Nanobody side chains against diphthamide biosynthesis protein 3

The target, diphthamide biosynthesis protein 3: MNGSTNPCVGQMSIYHDEVEIEDFEYDEENDTYYYPCPCGDRFEISGTELKAGKDAAECPSCSLVVKVIYDIEKFRTEDKIKSEEESHPKSTSSAVVN

The starting nanobody: QVQLVESGGGLVQAGDSLRLSCAASGRTDSVVVMGWFRQAPGKERERVASIMVKFGATDYADSVKGRFTISRDNAKRTLYLQMNTLKPEDTAVYYCAAWNARMEYYWGQGTQVTVSS

This is the structural model for those sequences.
Amino acid sequence: MNGSTNPCVGQMSIYHDEVEIEDFEYDEENDTYYYPCPCGDRFEISGTELKAGKDAAECPSCSLVVKVIYDIEKFRTEDKIKSEEESHPKSTSSAVVN
Amino acid sequence: QVQLVESGGGLVQAGDSLRLSCAASGRTDSVVVMGWFRQAPGKERERVASIMVKFGATDYADSVKGRFTISRDNAKRTLYLQMNTLKPEDTAVYYCAAWNARMEYYWGQGTQVTVSS
């Protein structure tokens, strides 16, 4: 073990919960995902951090950490999803619905 | 909507123990954190202890660490606060609270705890 084990406290072996990214509240203005912390504040993780492969949402007011369950590959393409939804509509329309 | 009903408050002497209960009902499946708050006369409501519903991570106010223990019975949707080594400064109305991922809080009516010296 290198002296201290982790670069920040949040990477200790103790995740206090696992939370799907879809259960976070998203703040589009700041590109940040929030989930309630028992301390009264919120766990936070940014879209940038998620794309970089971070899965530890940390609380700014205490040392609690939750593991974020998400598909990183979809998230990395999500950077382009706003424009992708505009430009790639299609289409192998599977079946004709009666 | 979530309904919370507290019980277990009372008058005790310093050094005594007391256990509070909070029964939750209604649409509780959206609740992600539950907790106990307290308010003494003339003071602001303060958080005492809280617990994440799923995996049970907890947080305590410094003034109660080591004396109070929050716990939950998942099957009964009941929140508990075990209060040991009570002090006169613990005298307050104790409120059960629950909140969802949107930070929308639901509150019980409160139960009085009075600790005499």

The site spans the target's acidic stretch from Asp17 to Glu25 and its segment from Tyr35 to Phe43, which includes Pro36, Pro38 and Cys39. The nanobody meets it with all three binding loops (CDR1, CDR2 and CDR3) and framework Arg47. Numbering is sequential along each chain, not by an antibody scheme.

All structures and binding outcomes here come from computation, not from experiment. Each step changes the nanobody and is compared with the reference, the best design so far.

What does p.Ser50Ile + p.Asn100Tyr do? Ser50 in CDR2 lies against the target's Pro38 and hydrogen-bonds to its backbone, while Asn100 in CDR3 only grazes target Pro36.

Prediction: The pair scores far below the reference, and no reliable pose emerges. Isoleucine cannot supply serine's side-chain hydrogen bond, which may matter, though the bulkier tyrosine could also contribute.

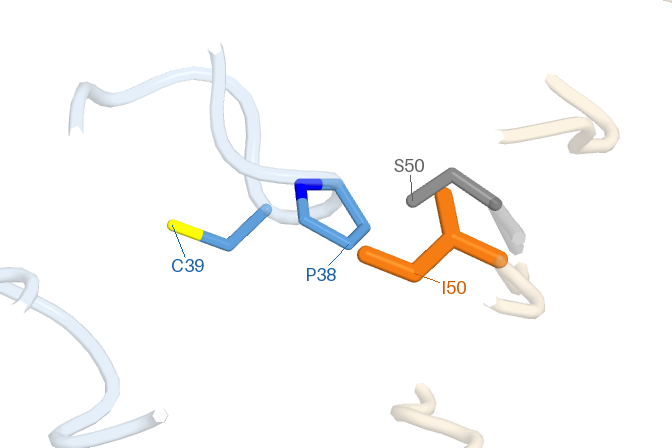
The p.Ser50Ile change beside target Pro38 and Cys39, with the old side chain gray, the new one orange and target residues blue. Only one of the repeated predictions is pictured each time, with dashes for its possible hydrogen bonds; some don't hold up in repeat predictions, and the text doesn't count them.

How does p.Met52Ile + p.Phe55Pro fare in CDR2? Met52 touches the target's Asp17, Tyr35, Pro38, Phe43 and Val66, and Phe55 rests on its Asp17 and Glu18.

Prediction: This is a much poorer predicted binder, with an uncertain placement. Branched isoleucine may lack methionine's reach, and proline both removes an aromatic face and constrains the loop.

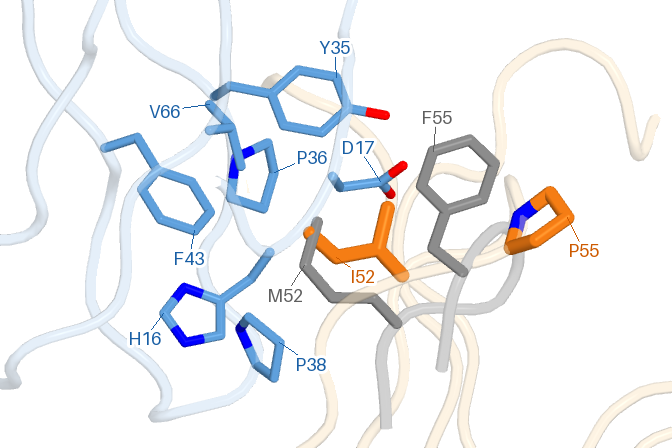
Changes p.Met52Ile + p.Phe55Pro near target Asp17, Tyr35, Pro38 and Phe43.

What about p.Phe55Arg + p.Ala101Tyr? Phe55 covers target Asp17 and Glu18, and Ala101 in CDR3 sits at the fringe of target Asp23, Glu25 and Pro36.

Prediction: The variant comes out behind in the prediction. Arg55 keeps only the Asp17 contact and forms no salt bridge, while Tyr101 engages no more than alanine does. Lost packing seems to go uncompensated.

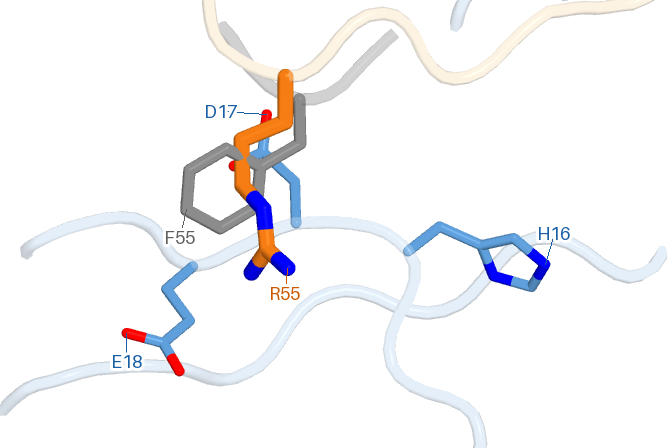
The p.Phe55Arg change with target His16, Asp17 and Glu18.

What happens with p.Ala57Asn alone? Ala57 in CDR2 leans on the target's His16.

Prediction: The change is computed to be favorable, and the variant becomes the reference. Asn57 hydrogen-bonds to target Asp17, a likely source of the gain, since an amide can donate to a carboxylate and a methyl group cannot. The pose also moves: Phe55 picks up target Val19, and Met52 leaves target Val66.

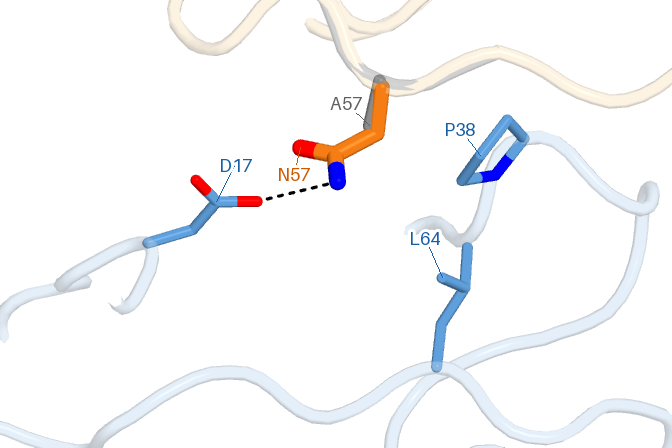
The p.Ala57Asn change near target Asp17, Pro38 and Leu64.

Where does p.Lys54Arg + p.Ala101Val lead? Lys54 in CDR2 hardly reaches target Glu18, and Ala101 only brushes target Asp23, Glu25 and Pro36.

Prediction: The pair scores above the reference and is carried forward. In an adjusted pose, Arg54 forms a salt bridge with target Asp23, and Val101 nestles against target Phe24, Glu25 and Pro36. Arginine's broad charged group and valine's compact nonpolar bulk both plausibly help, but their shares cannot be separated.

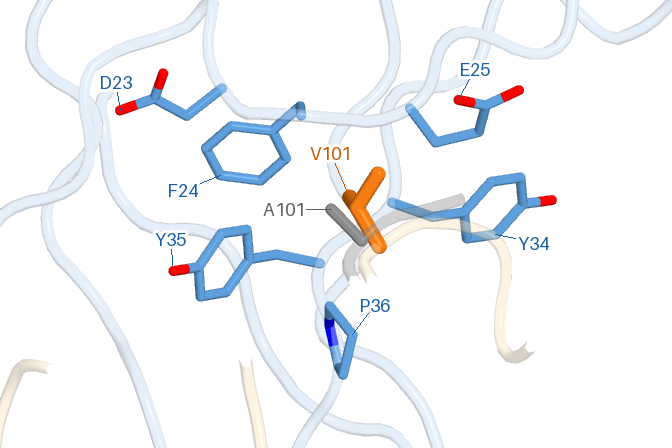
The p.Ala101Val change beside target Phe24, Glu25 and Pro36.

How does the interface respond to p.Val33Tyr + p.Asn100Ser? Val33 in CDR1 presses on target Pro36, which Asn100 just skims.

Prediction: The outcome is computed to be strongly unfavorable, with no dependable pose. Tyrosine may be too large for valine's place, or Asn100 may support the shape of CDR3.

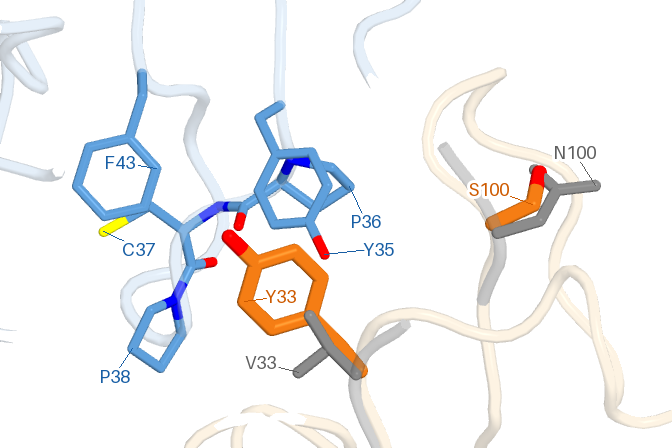
Changes p.Val33Tyr + p.Asn100Ser near target Tyr35, Pro36 and Pro38.

What follows from p.Val101Gly + p.Arg102Lys in CDR3? Val101 contacts the target's Phe24, Glu25 and Pro36, and Arg102 lies along its Glu25.

Prediction: The design falls far behind in the prediction and cannot be placed with confidence. Glycine removes valine's packing surface and probably loosens the loop. Lysine keeps the charge, but its different shape could matter too.

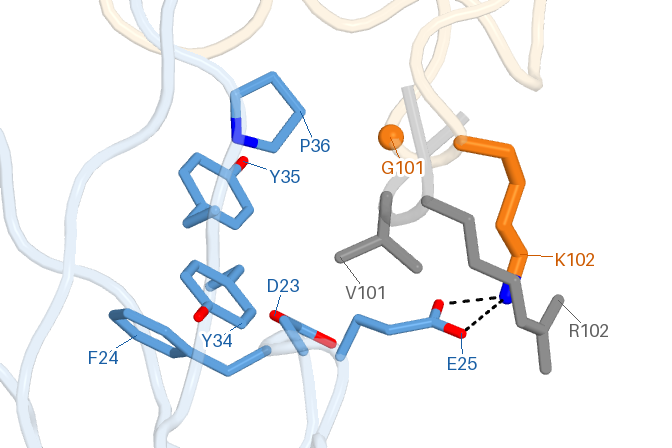
Changes p.Val101Gly + p.Arg102Lys beside target Phe24, Glu25 and Pro36.

What is the effect of p.Val32Ile + p.Asp59Tyr? Val32 in CDR1 touches target Tyr35 and Pro36, and Asp59 in CDR2 touches target Pro38 and Cys39.

Prediction: This is a better predicted binder and takes over as the reference. Both new residues keep the same partners, and Val33 regains a contact with target Pro38 seen in the starting design. Extra nonpolar surface may suit these prolines, as may shedding a negative charge near an acidic target. Neither change is tested alone.

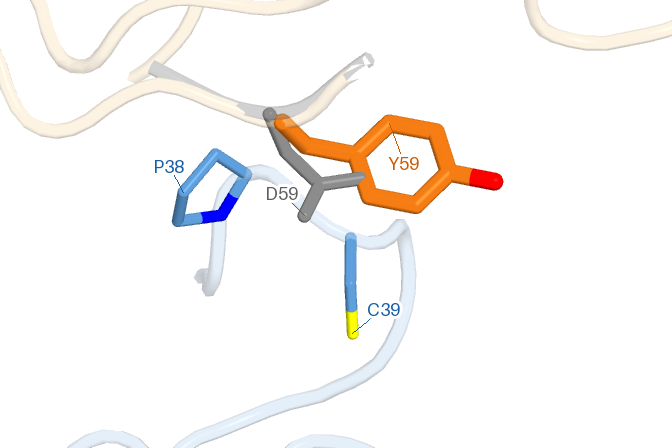
The p.Asp59Tyr change against target Pro38 and Cys39.

And p.Ile51Met + p.Tyr105Gly? Ile51 in CDR2 has no lasting contact with the target, and Tyr105 in CDR3 only brushes target Gly40.

Prediction: The variant scores far below the reference, without a trustworthy pose. Direct contacts do not explain this; one or both residues may support the nanobody's own structure.

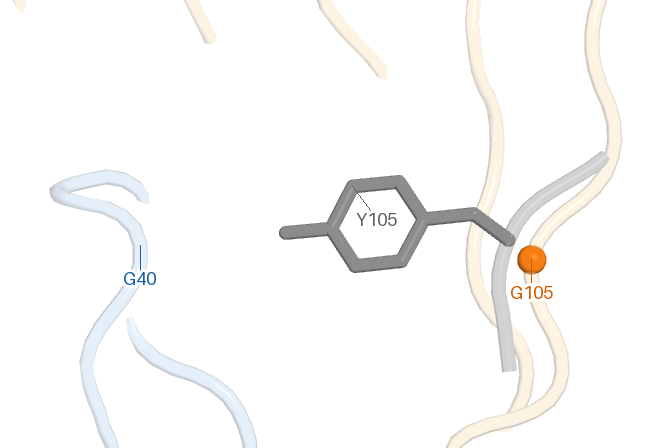
The p.Tyr105Gly change near target Gly40.

What does p.Ser50Pro + p.Tyr59Phe bring? Ser50 hydrogen-bonds to the backbone of target Pro38, and Tyr59 covers target Pro38 and Cys39.

Prediction: Together they are computed to be unfavorable. Pro50 still touches Pro38 but without the hydrogen bond, and Phe59 trades Cys39 for target Leu64. The pose shifts, and Val33 loses Pro38. The missing bond is a plausible cause, though not an isolated one.

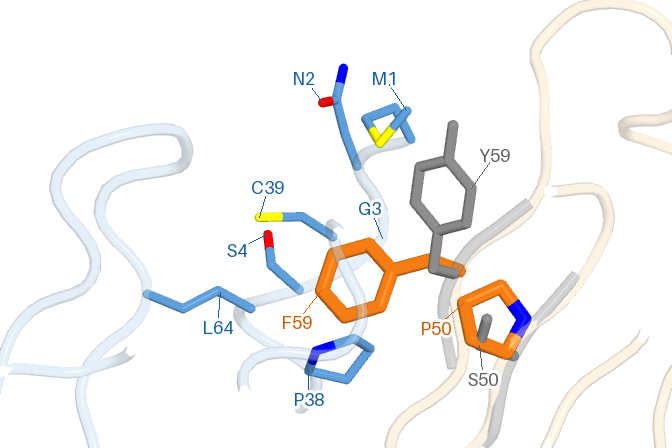
Changes p.Ser50Pro + p.Tyr59Phe near target Pro38, Cys39 and Leu64.

How does p.Phe55Tyr + p.Tyr59Leu compare? Phe55 spans target Asp17, Glu18 and Val19, while Tyr59 rests on target Pro38 and Cys39.

Prediction: It is a far poorer predicted binder. Tyr55 loses Val19 and hydrogen-bonds to the backbone of Glu18, while the nanobody's Arg54 loses its own bond to that backbone. Leu59 keeps tyrosine's partners. The added hydroxyl may compete with Arg54, and leucine may cover proline less well than a ring.

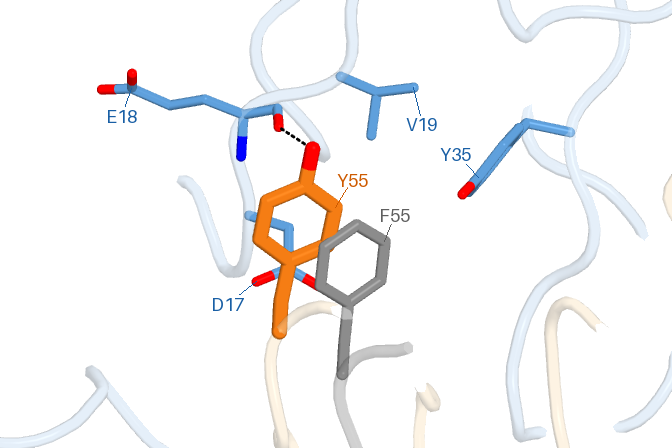
The p.Phe55Tyr change beside target Asp17, Glu18 and Val19.

What comes of p.Asn57Glu + p.Tyr105His? Asn57 hydrogen-bonds to target Asp17, and Tyr105 sits at the edge of target Gly40.

Prediction: The pair scores about level with the reference, which stays. Glu57 brings a negative charge close to Asp17 but also reaches target Leu64, so packing may offset repulsion. His105 makes no persistent target contact.

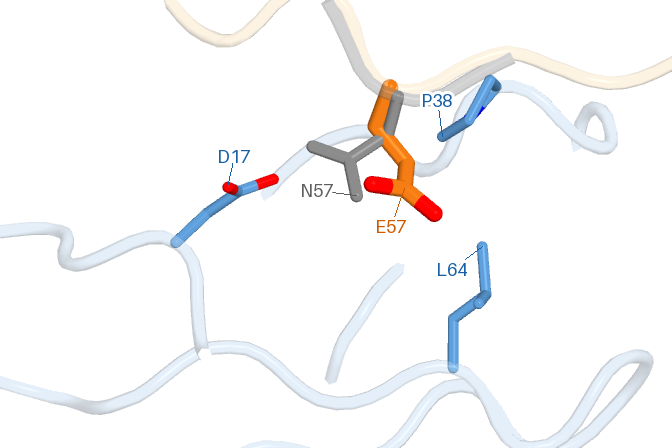
The p.Asn57Glu change near target Asp17, Pro38 and Leu64.

How about p.Phe55Trp + p.Tyr59Thr? Phe55 lies across the target's Asp17, Glu18 and Val19, and Tyr59 across its Pro38 and Cys39.

Prediction: This design comes out behind in the prediction. Trp55 keeps phenylalanine's partners, and Thr59 hydrogen-bonds to the Pro38 backbone but loses Cys39. Arg54 gives up both its bond to the target's Glu18 backbone and its salt bridge with Asp23, perhaps because the larger ring next door disturbs it.

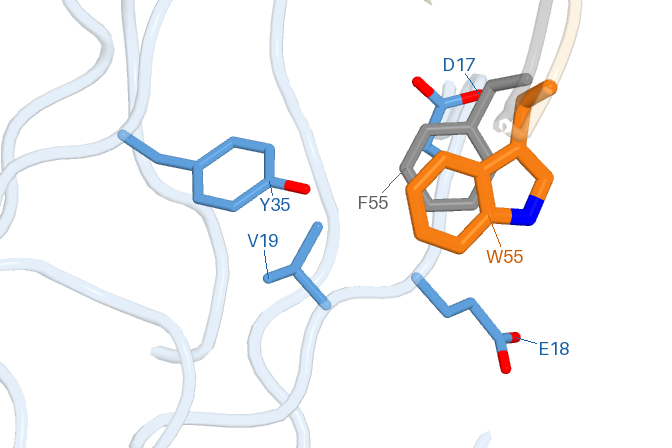
The p.Phe55Trp change with target Asp17, Glu18 and Val19.

What happens under p.Ser50Pro + p.Arg102Leu? Ser50 is hydrogen-bonded to the target's Pro38 backbone, and Arg102 contacts its Glu25.

Prediction: The combination is computed to be highly unfavorable. In a displaced pose, Pro50 and Leu102 still touch those residues, but the hydrogen bond and the positive charge are gone. The drop exceeds that of the earlier Pro50 variant, hinting that arginine matters beside Glu25, although that variant also differs at position 59.

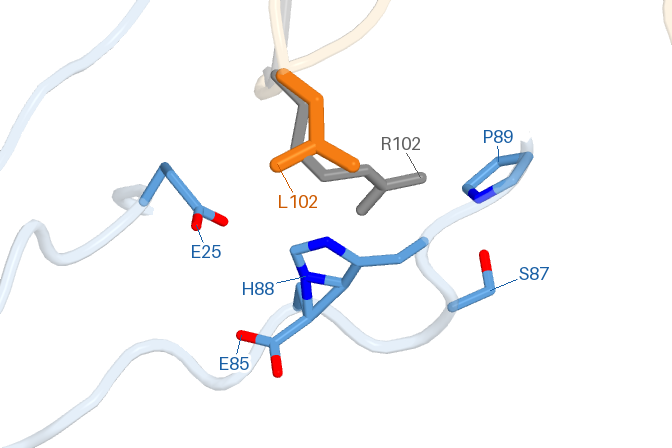
The p.Arg102Leu change near target Glu25, His88 and Pro89.

What does p.Ser50Asp + p.Tyr105Arg do? Ser50 sits against target Pro38, bonded to its backbone, and Tyr105 scarcely meets target Gly40.

Prediction: The variant scores far below the reference, and its pose is unresolved. Aspartate normally cannot donate a hydrogen bond and may be costly to bury here. Arg105 could share the blame.

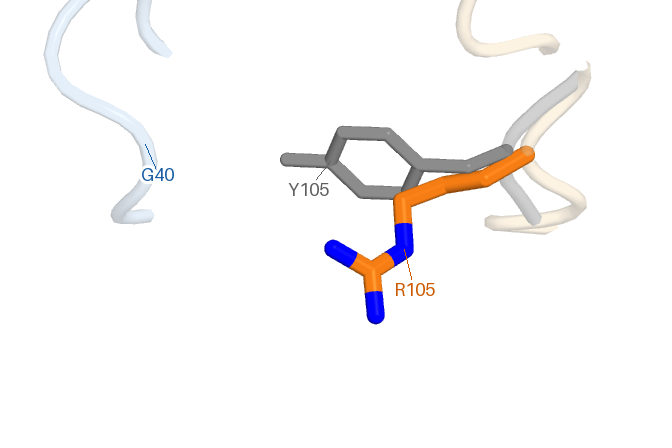
The p.Tyr105Arg change near target Gly40.

Where does p.Ile32Phe + p.Phe55Asn leave the design? Ile32 fits against target Tyr35 and Pro36, and Phe55 against target Asp17, Glu18 and Val19.

Prediction: It is a much poorer predicted binder, with no convincing pose. A ring at position 32 may crowd the contact, while asparagine at 55 offers little of phenylalanine's broad surface.

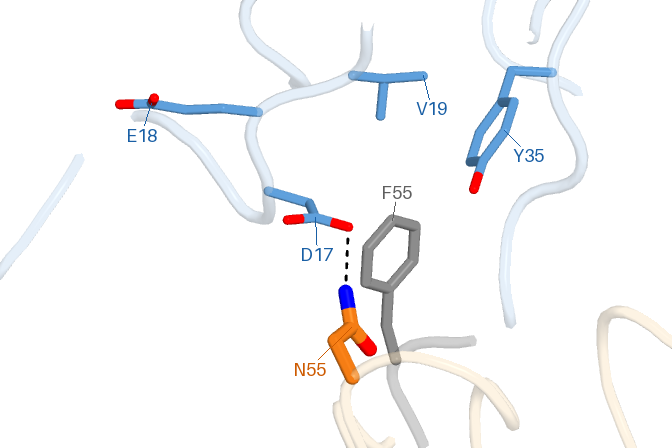
The p.Phe55Asn change beside target Asp17, Glu18 and Val19.

How does p.Asn57Tyr + p.Tyr59His fare? Asn57 hydrogen-bonds to target Asp17, and Tyr59 contacts target Pro38 and Cys39.

Prediction: It comes out roughly even, so the reference is retained. Tyr57 keeps a hydrogen bond to Asp17, adds one to the target's Val65 backbone, and lies against its Asp17, Phe43, Leu64 and Val66. His59 keeps tyrosine's partners. The wider contact brings no net gain, possibly because histidine's smaller ring gives something back.

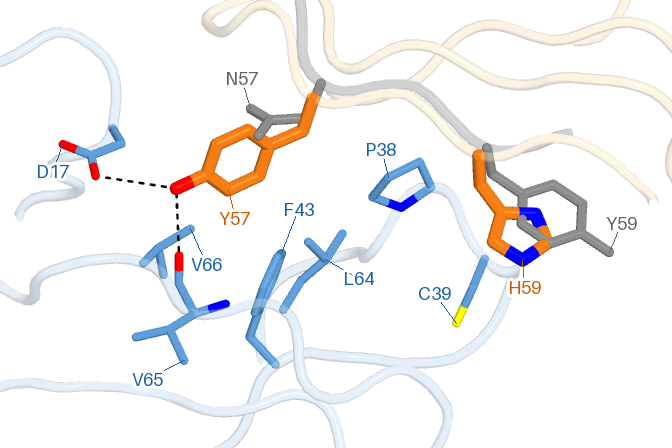
Changes p.Asn57Tyr + p.Tyr59His among target Asp17, Pro38, Cys39, Phe43 and Leu64.

The best design overall carries p.Val32Ile + p.Lys54Arg + p.Ala57Asn + p.Asp59Tyr + p.Ala101Val. It is a far better predicted binder than the start, with a confidently modelled interface.

Its sequence: QVQLVESGGGLVQAGDSLRLSCAASGRTDSVIVMGWFRQAPGKERERVASIMVRFGNTYYADSVKGRFTISRDNAKRTLYLQMNTLKPEDTAVYYCAAWNVRMEYYWGQGTQVTVSS

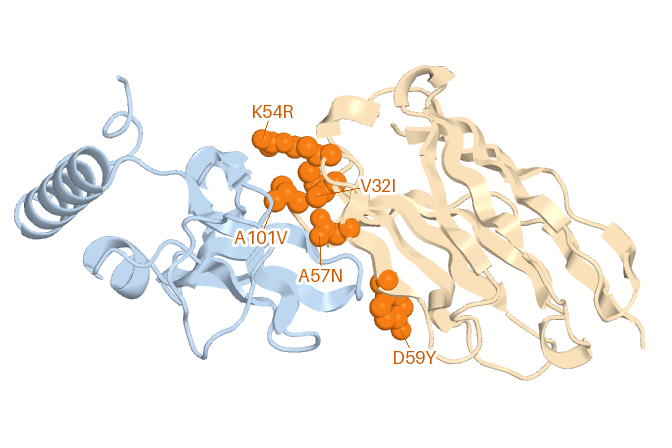
The whole final complex, with the target pale blue, the nanobody pale orange and side chains that differ from the start as orange spheres.

The predictions favor close, largely nonpolar packing around the target's prolines. The nanobody's Ile32, Val33, Trp99, Val101 and Met103 surround target Pro36, while flexible Met52 and aromatic Tyr59 cover target Pro38. Small Ser50 and framework Arg47 supply hydrogen bonds to the backbones of target Pro38 and Cys39, respectively.

Along the target's acidic stretch, they favor nanobody Arg54 paired with Asp23, Arg102 beside Glu25, and Phe55 lying over Asp17 to Val19. Asn57, bonded to target Asp17, is the only gain isolated to one change, yet its position also tolerates glutamate or tyrosine in the pairs tried.

The predictions argue against replacing the nanobody's Ser50 or Phe55, putting aromatic rings at 32 or 33, or reducing 101 or 105 to glycine. These cautions all come from paired changes, so individual blame remains uncertain.